The target is glyoxalase domain-containing protein 5: MTVKSIKDTTAFYSKILGMEVTTFKGDRKALCFGEQKFNLHEVGKEFEPKASHPVPGSLDICLITEAPLDEVIARLKACDVPIEEGPVPRTGATGPIMSIYFRDPDRNLIEVSNYISS

The starting binder is an antibody Fv: VH: EVQLVESGGGLVQPGGSLRLSCAASGFNFNYPWMVWVRQAPGKGLEWVAFIKSFNNKKYYADTMKGRFTISRDNSKNTLYLQMNSLRAEDTAVYYCTRDSYKDYLLDVWGQGTLVTVSS VL: DIQMTQSPSSLSASVGDRVTITCSASSSVDYLYWYQQKPGKSPKPWIYRTSNLQSGVPSRFSGSGSGTDFTLTISSLQPEDFATYYCQHDDDYSYTFGQGTKVEIK

Folding the sequences together gives this model.
Amino acid sequence: MTVKSIKDTTAFYSKILGMEVTTFKGDRKALCFGEQKFNLHEVGKEFEPKASHPVPGSLDICLITEAPLDEVIARLKACDVPIEEGPVPRTGATGPIMSIYFRDPDRNLIEVSNYISS
Amino acid sequence: EVQLVESGGGLVQPGGSLRLSCAASGFNFNYPWMVWVRQAPGKGLEWVAFIKSFNNKKYYADTMKGRFTISRDNSKNTLYLQMNSLRAEDTAVYYCTRDSYKDYLLDVWGQGTLVTVSS
Amino acid sequence: DIQMTQSPSSLSASVGDRVTITCSASSSVDYLYWYQQKPGKSPKPWIYRTSNLQSGVPSRFSGSGSGTDFTLTISSLQPEDFATYYCQHDDDYSYTFGQGTKVEIK
Repeated sequence: MTVKSIKDTTAFYSKILGMEVTTFKGDRKALCFGEQKFNLHEVGKEFEPKASHPVPGSLDICLITEAPLDEVIARLKACDVPIEEGPVPRTGATGPIMSIYFRDPDRNLIEVSNYISS
Repeated sequence: EVQLVESGGGLVQPGGSLRLSCAASGFNFNYPWMVWVRQAPGKGLEWVAFIKSFNNKKYYADTMKGRFTISRDNSKNTLYLQMNSLRAEDTAVYYCTRDSYKDYLLDVWGQGTLVTVSS
Repeated sequence: DIQMTQSPSSLSASVGDRVTITCSASSSVDYLYWYQQKPGKSPKPWIYRTSNLQSGVPSRFSGSGSGTDFTLTISSLQPEDFATYYCQHDDDYSYTFGQGTKVEIK
């Protein structure tokens, strides 16, 4: 994930989504969540290996959370982050989901979802 | 009104223990990260510990590691600092403070509680 | 960790003077935060994200800087500005304060 400011990105994801910030190889940062992580690169200061086109704001990501969406919505509101759409039903990777949409500091499109029980 | 009120300070001998409490009101205590900062008499501000809101992960200044334990009880809107193996250099006013929701600003401070460690 | 060094440690100035306090980091930081503390009182948030004034902070205060060098400036010192000022940064695992700058009115 290439970003304009690692500090702004880590604050956003750690405080709103509860992702854990980790440091590796001295000064590199990652956002950890469950068994997944985003490795962070600052635009213009990327380390190798990197994306072929390391462009801030190019992502459209759906994240599944165990946290109730009501809590995520409350944190977004407390941080003055507008919800652009939702809650609405959508098609997830493995089944139907309830989703909300918002933007991160680089204007990436972030979808946060709970799976819907059938 | 957003408010933080520390209690539990006092006089203690070297090697002793003390538990500080911080009662929070006027905001949802579950959401912000909570922080202890201390100030020795005539000295500057020194960070002691902080605890995150989601996973209650705890971080300590190196000089306090292994001696101090930060914790929170969201059902009581209370932050705690357990201090063990106290030393004379731990003498300070201890402030409870709140990290802001979207910045790393410490935006609300209590009035502080004095801990004095002396023979 | 990043060390924060404030300069000067103390200063004495007259009402109406321009006062500048510096905060130097041992390595590059993205943003700096400032606090005002009066004797016997708890610190107050003053400037956030390097240059943004907290609500109620007079417009004679300003913050600037980038990289390793940051400043807090008072354009025309007033008697109520007598205080100690601290800079602060966060590295995701800790908070670090400068040692403080005491501003005294002549």

The site spans two helical stretches of the target, around Lys7 to Leu17 and Glu71 to Cys79, plus neighbouring strand and loop residues. It offers charges, including Lys7, Asp8, Lys15 and Glu20, beside a largely nonpolar patch at Ile16, Leu17 and Gly18. Binder residues carry H: or L: for the heavy or light chain, each numbered sequentially; unprefixed residues are the target's. Every structure and outcome here is computed, and none is measured.

With H:K57R and L:D91Y in place, the binder is predicted to fall far short of the parent sequence. H:Lys57 in CDR-H2 forms a salt bridge with Glu20, while L:Asp91 in CDR-L3 only grazes Lys7 and Lys29. Arginine keeps the charge, but tyrosine puts bulk where an acid lay near two lysines. The mutant has no reliable placement, so the cause stays open.

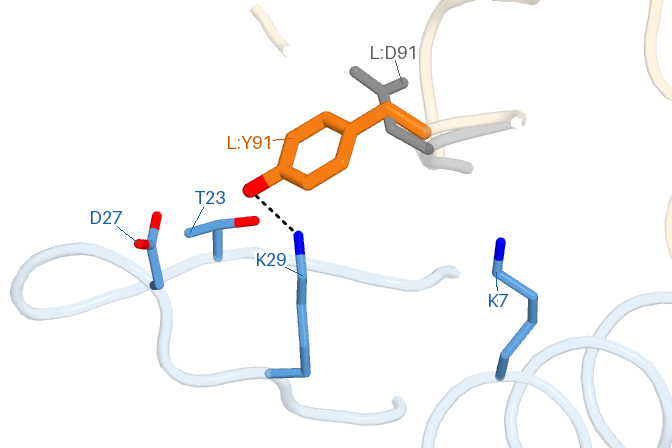
L:D91Y near Lys7, Thr23, Asp27 and Lys29, with the old side chain gray, the new one orange and target residues blue. In every panel, a dashed line is a polar contact in that particular model; the text follows the consensus of the predictions, so the two can differ.

There is reason to expect that H:F54T with L:D90S leaves binding about the same, and the parent sequence stays. In CDR-H2, threonine keeps phenylalanine's packing on Gly18 and Arg75 but loses Ile16 and Leu17. L:Ser90 gives up a salt bridge to Lys7 while keeping the backbone hydrogen bond. New hydrogen bonds, from L:His89 to Lys7 and L:Asp92 to Ser14, may compensate.

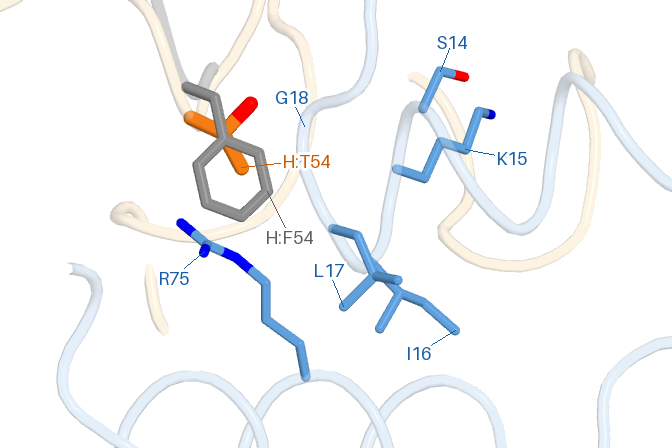
H:F54T beside Ile16, Leu17, Gly18 and Arg75.

Under H:F54D and L:D91S, the modelled interaction is strongly disfavoured. No convincing complex emerges. A carboxylate plausibly suits the nonpolar patch poorly, but this is also another failure involving L:Asp91, so either mutation could be responsible.

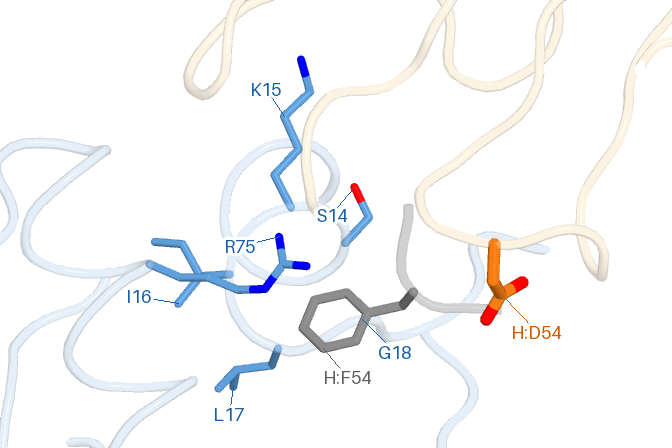
H:F54D, laid onto the parent's pose, near Ile16, Leu17, Gly18 and Arg75.

In this model, H:N28T with H:D99V leaves the binder far worse at binding, with no dependable docking position. H:Asn28 in CDR-H1 has no lasting target contact, whereas H:Asp99 in CDR-H3 pairs with Lys15. Valine cannot make that salt bridge, so it is the likelier culprit.

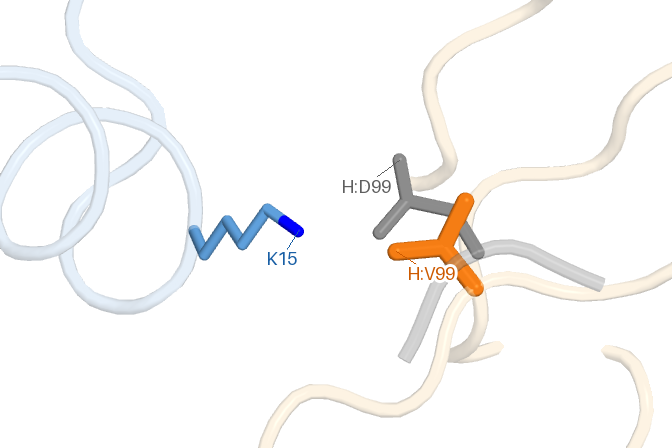
H:D99V, laid onto the parent's pose, beside Lys15.

The next mutant carries H:S53R and L:Y31Q. Its predicted grip is greatly loosened, and its position becomes uncertain. H:Ser53 just brushes Arg75, so an arginine there could bring crowding and repulsion. L:Tyr31 in CDR-L1 lies against Lys7 and Asp8 and hydrogen-bonds to the latter; glutamine can donate such a bond but lacks the ring's flat surface.

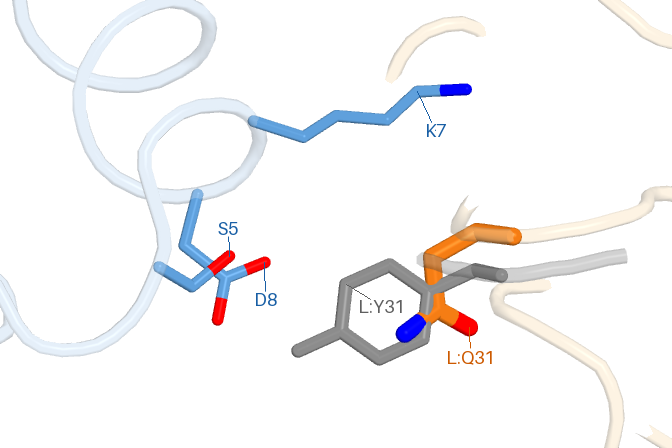
L:Y31Q beside Ser5, Lys7 and Asp8.

With H:D99Q and L:D92R, the binder is expected to bind far less tightly. The parent's aspartates pair with Lys15 and Lys29 respectively, and L:Asp92 also rests on Val21. Neutralising one and reversing the other probably spoils the charge match, although the complex is too uncertain to show how.

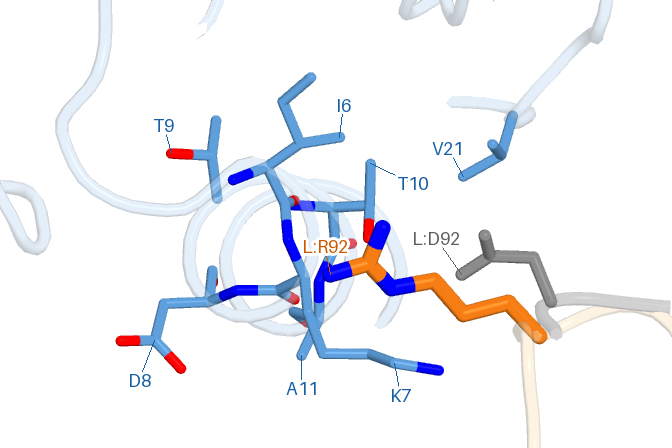
L:D92R, laid onto the parent's pose, near Lys7, Thr10, Ala11 and Val21.

With H:F54L and H:Y101V in place, the binder appears in the prediction to roughly match the parent sequence, which is retained. Leucine preserves packing on Leu17, Gly18 and Arg75, missing only Ile16. In CDR-H3, valine touches Cys79 where tyrosine touched Ala78, and H:Tyr59 gains a hydrogen bond to Glu20. Smaller nonpolar side chains seem adequate here.

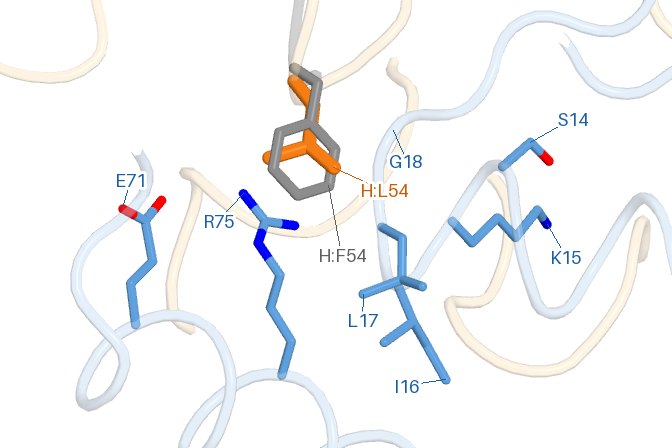
H:F54L beside Ile16, Leu17, Gly18 and Arg75.

There is reason to expect that H:D99T with H:Y104P makes binding much weaker. No trustworthy arrangement is found. Besides removing the charge facing Lys15, the pair deletes a tyrosine that covers Lys7, Ala11 and Lys15 and hydrogen-bonds to the Ala11 backbone. Proline may also distort CDR-H3.

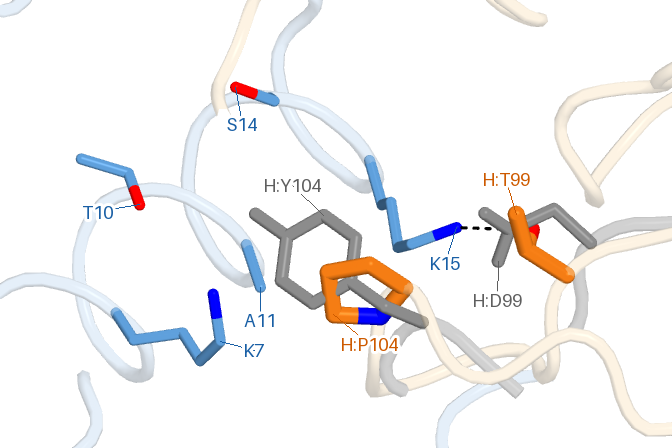
H:Y104P and H:D99T near Lys7, Ala11, Ser14 and Lys15.

Under H:F54W and L:D90W, the modelled interaction is favoured, and this mutant becomes the parent sequence. H:Trp54 keeps all of phenylalanine's contacts and reaches Ala67. L:Trp90 loses the salt bridge to Lys7 but retains the backbone hydrogen bond and packs on Lys7 and Ala11, while L:Asp30 takes over the charge pairing. Some contacts go, including the H:Asp103 backbone bond to Lys15. The broad indole rings probably bury more surface, though their shares cannot be separated.

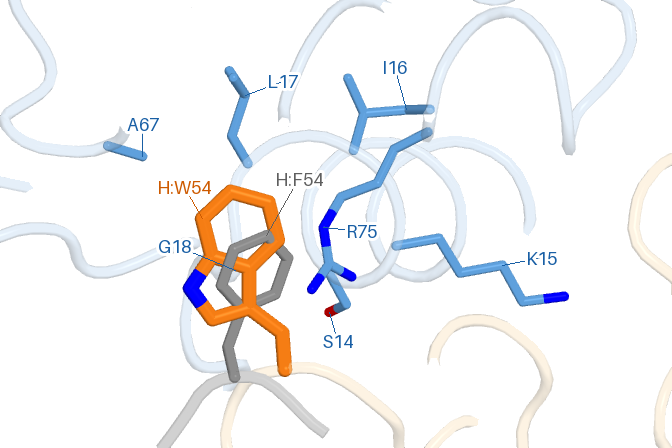
H:F54W beside Ile16, Leu17, Gly18, Ala67 and Arg75.

In this model, H:S100G with L:D92E leaves the binder far worse at binding. Glycine in CDR-H3 keeps serine's backbone hydrogen bond to Lys15. Glutamate still pairs with Lys29 but loses aspartate's hydrogen bond to Thr10 and its packing on Val21. The extra methylene may fit badly even though the charge is conserved.

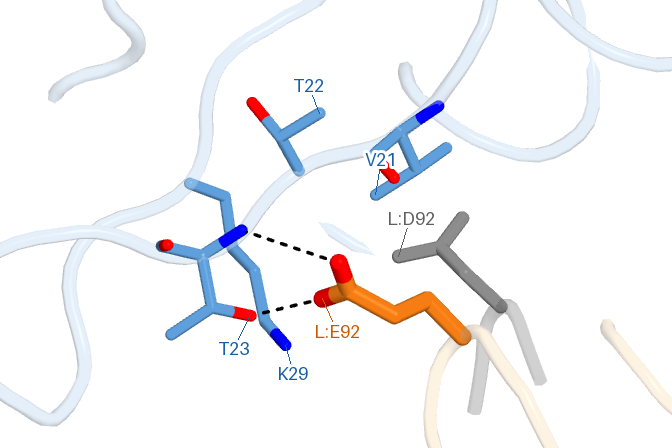
L:D92E, with the old binder laid onto the new pose, near Val21, Thr23 and Lys29.

The binder is next altered by H:F29V and H:S100G. Its predicted grip is tightened, and both mutations enter the parent sequence. Position H:29 in CDR-H1 makes no sustained target contact before or after, and H:Gly100 loses the bond to Lys15, so the benefit looks indirect. H:Ser53 now hydrogen-bonds to the Lys15 backbone, and H:Trp54 trades packing on Ile16 for a hydrogen bond to its backbone while reaching Val72. The loops may have resettled. Glycine's presence here also points to L:D92E as the previous mutant's problem.

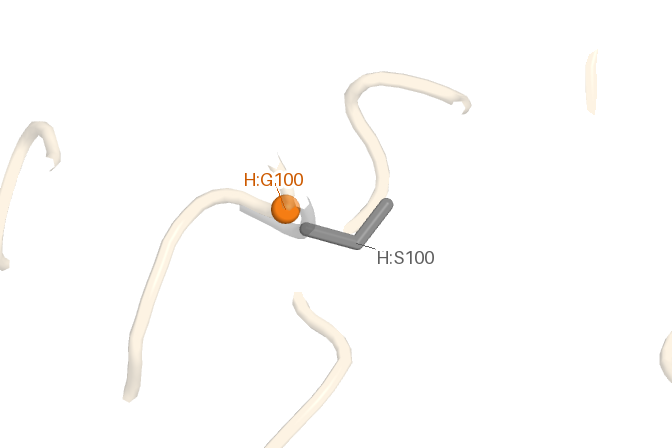
H:S100G, with no target residue close enough to be drawn.

With L:D30Q and L:R49E, the binder is expected to bind less tightly. Glutamine keeps the packing on Lys7 and adds hydrogen bonds to Ser5 and the Lys7 backbone. In CDR-L2, however, arginine's salt bridge to Asp8 gives way to two neighbouring negative charges, and L:Trp90 loses its packing on Lys7 and Ala11. Repulsion plausibly outweighs the new bonds.

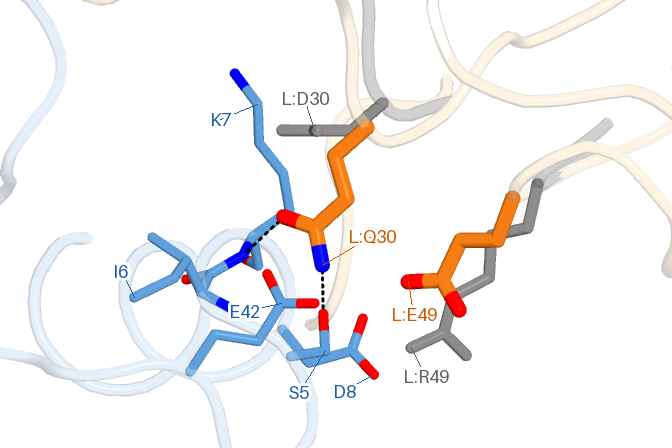
L:D30Q and L:R49E near Ser5, Lys7, Asp8 and Glu42.

With H:D99M and H:Y101L in place, the binder is predicted to underperform the parent sequence badly. Methionine scarcely reaches Lys15, where aspartate both packed and paired. Leucine packs on Ala78 and Cys79 but loses tyrosine's packing and hydrogen bond with Asp80. Since valine was tolerated at H:101 in an earlier background, the missing salt bridge is the stronger suspect.

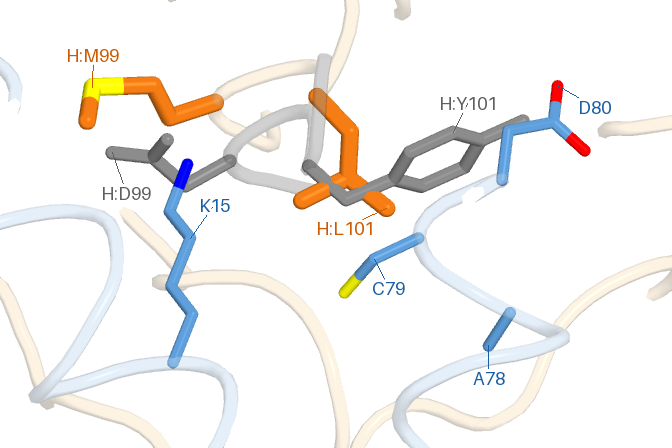
H:Y101L and H:D99M near Lys15, Ala78, Cys79 and Asp80.

There is reason to expect that H:W54F with L:W90Y makes binding much weaker. Phenylalanine packs on Ile16 again but loses Ala67, Val72 and the hydrogen bond to the Ile16 backbone, for which it has no donor. Tyrosine keeps only the backbone bond to Lys7, giving up the packing on Lys7, Ala11 and Lys15. Aromatic character alone seems insufficient to replace the two indoles.

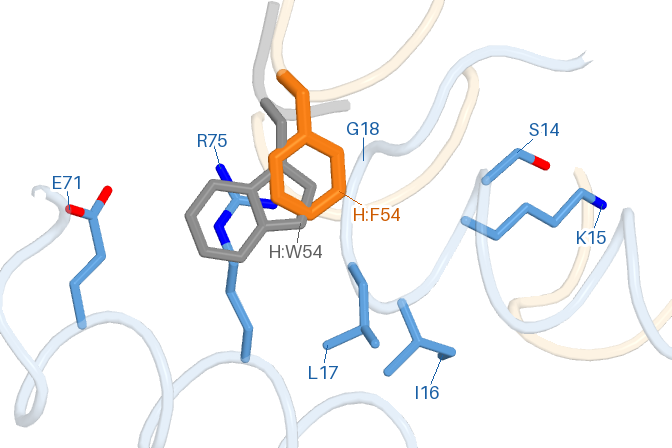
H:W54F beside Ile16, Leu17, Gly18, Glu71 and Arg75.

The best design carries H:F29V, H:F54W, H:S100G and L:D90W, and is predicted to bind far better than the start, with a confidently modelled interface: VH: EVQLVESGGGLVQPGGSLRLSCAASGFNVNYPWMVWVRQAPGKGLEWVAFIKSWNNKKYYADTMKGRFTISRDNSKNTLYLQMNSLRAEDTAVYYCTRDGYKDYLLDVWGQGTLVTVSS VL: DIQMTQSPSSLSASVGDRVTITCSASSSVDYLYWYQQKPGKSPKPWIYRTSNLQSGVPSRFSGSGSGTDFTLTISSLQPEDFATYYCQHWDDYSYTFGQGTKVEIK

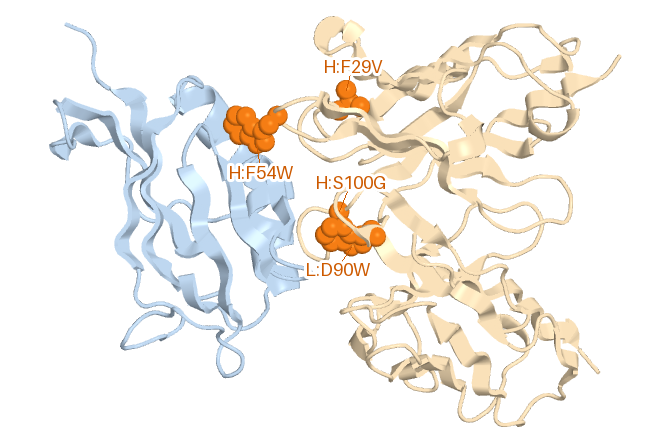
The final complex, with the target pale blue, the binder pale orange and the side chains that differ from the start as orange spheres.

For this target, the predictions favour two broad rings supported by matched charges. Tryptophan at H:54 spans Leu17, Gly18, Ala67, Val72 and Arg75 and bonds to the Ile16 backbone, while tryptophan at L:90 covers Lys7, Ala11 and Lys15. They favour aspartate at H:99 for Lys15, since every mutant lacking it fares far worse, and arginine at L:49 for Asp8. The short aspartate at L:92 and the tyrosines at L:31 and H:104 are worth keeping, as are L:Asp91 and the H:Lys57 pairing with Glu20, on thinner evidence. Valine at H:29 and glycine at H:100 appear to help together, indirectly.

The predictions argue against placing like charges opposite Asp8, Lys29 or Arg75, putting an acid on the nonpolar patch, lengthening L:92, introducing proline at H:104 or shrinking both tryptophans. Because every mutant changes two residues, each single-position preference remains an inference.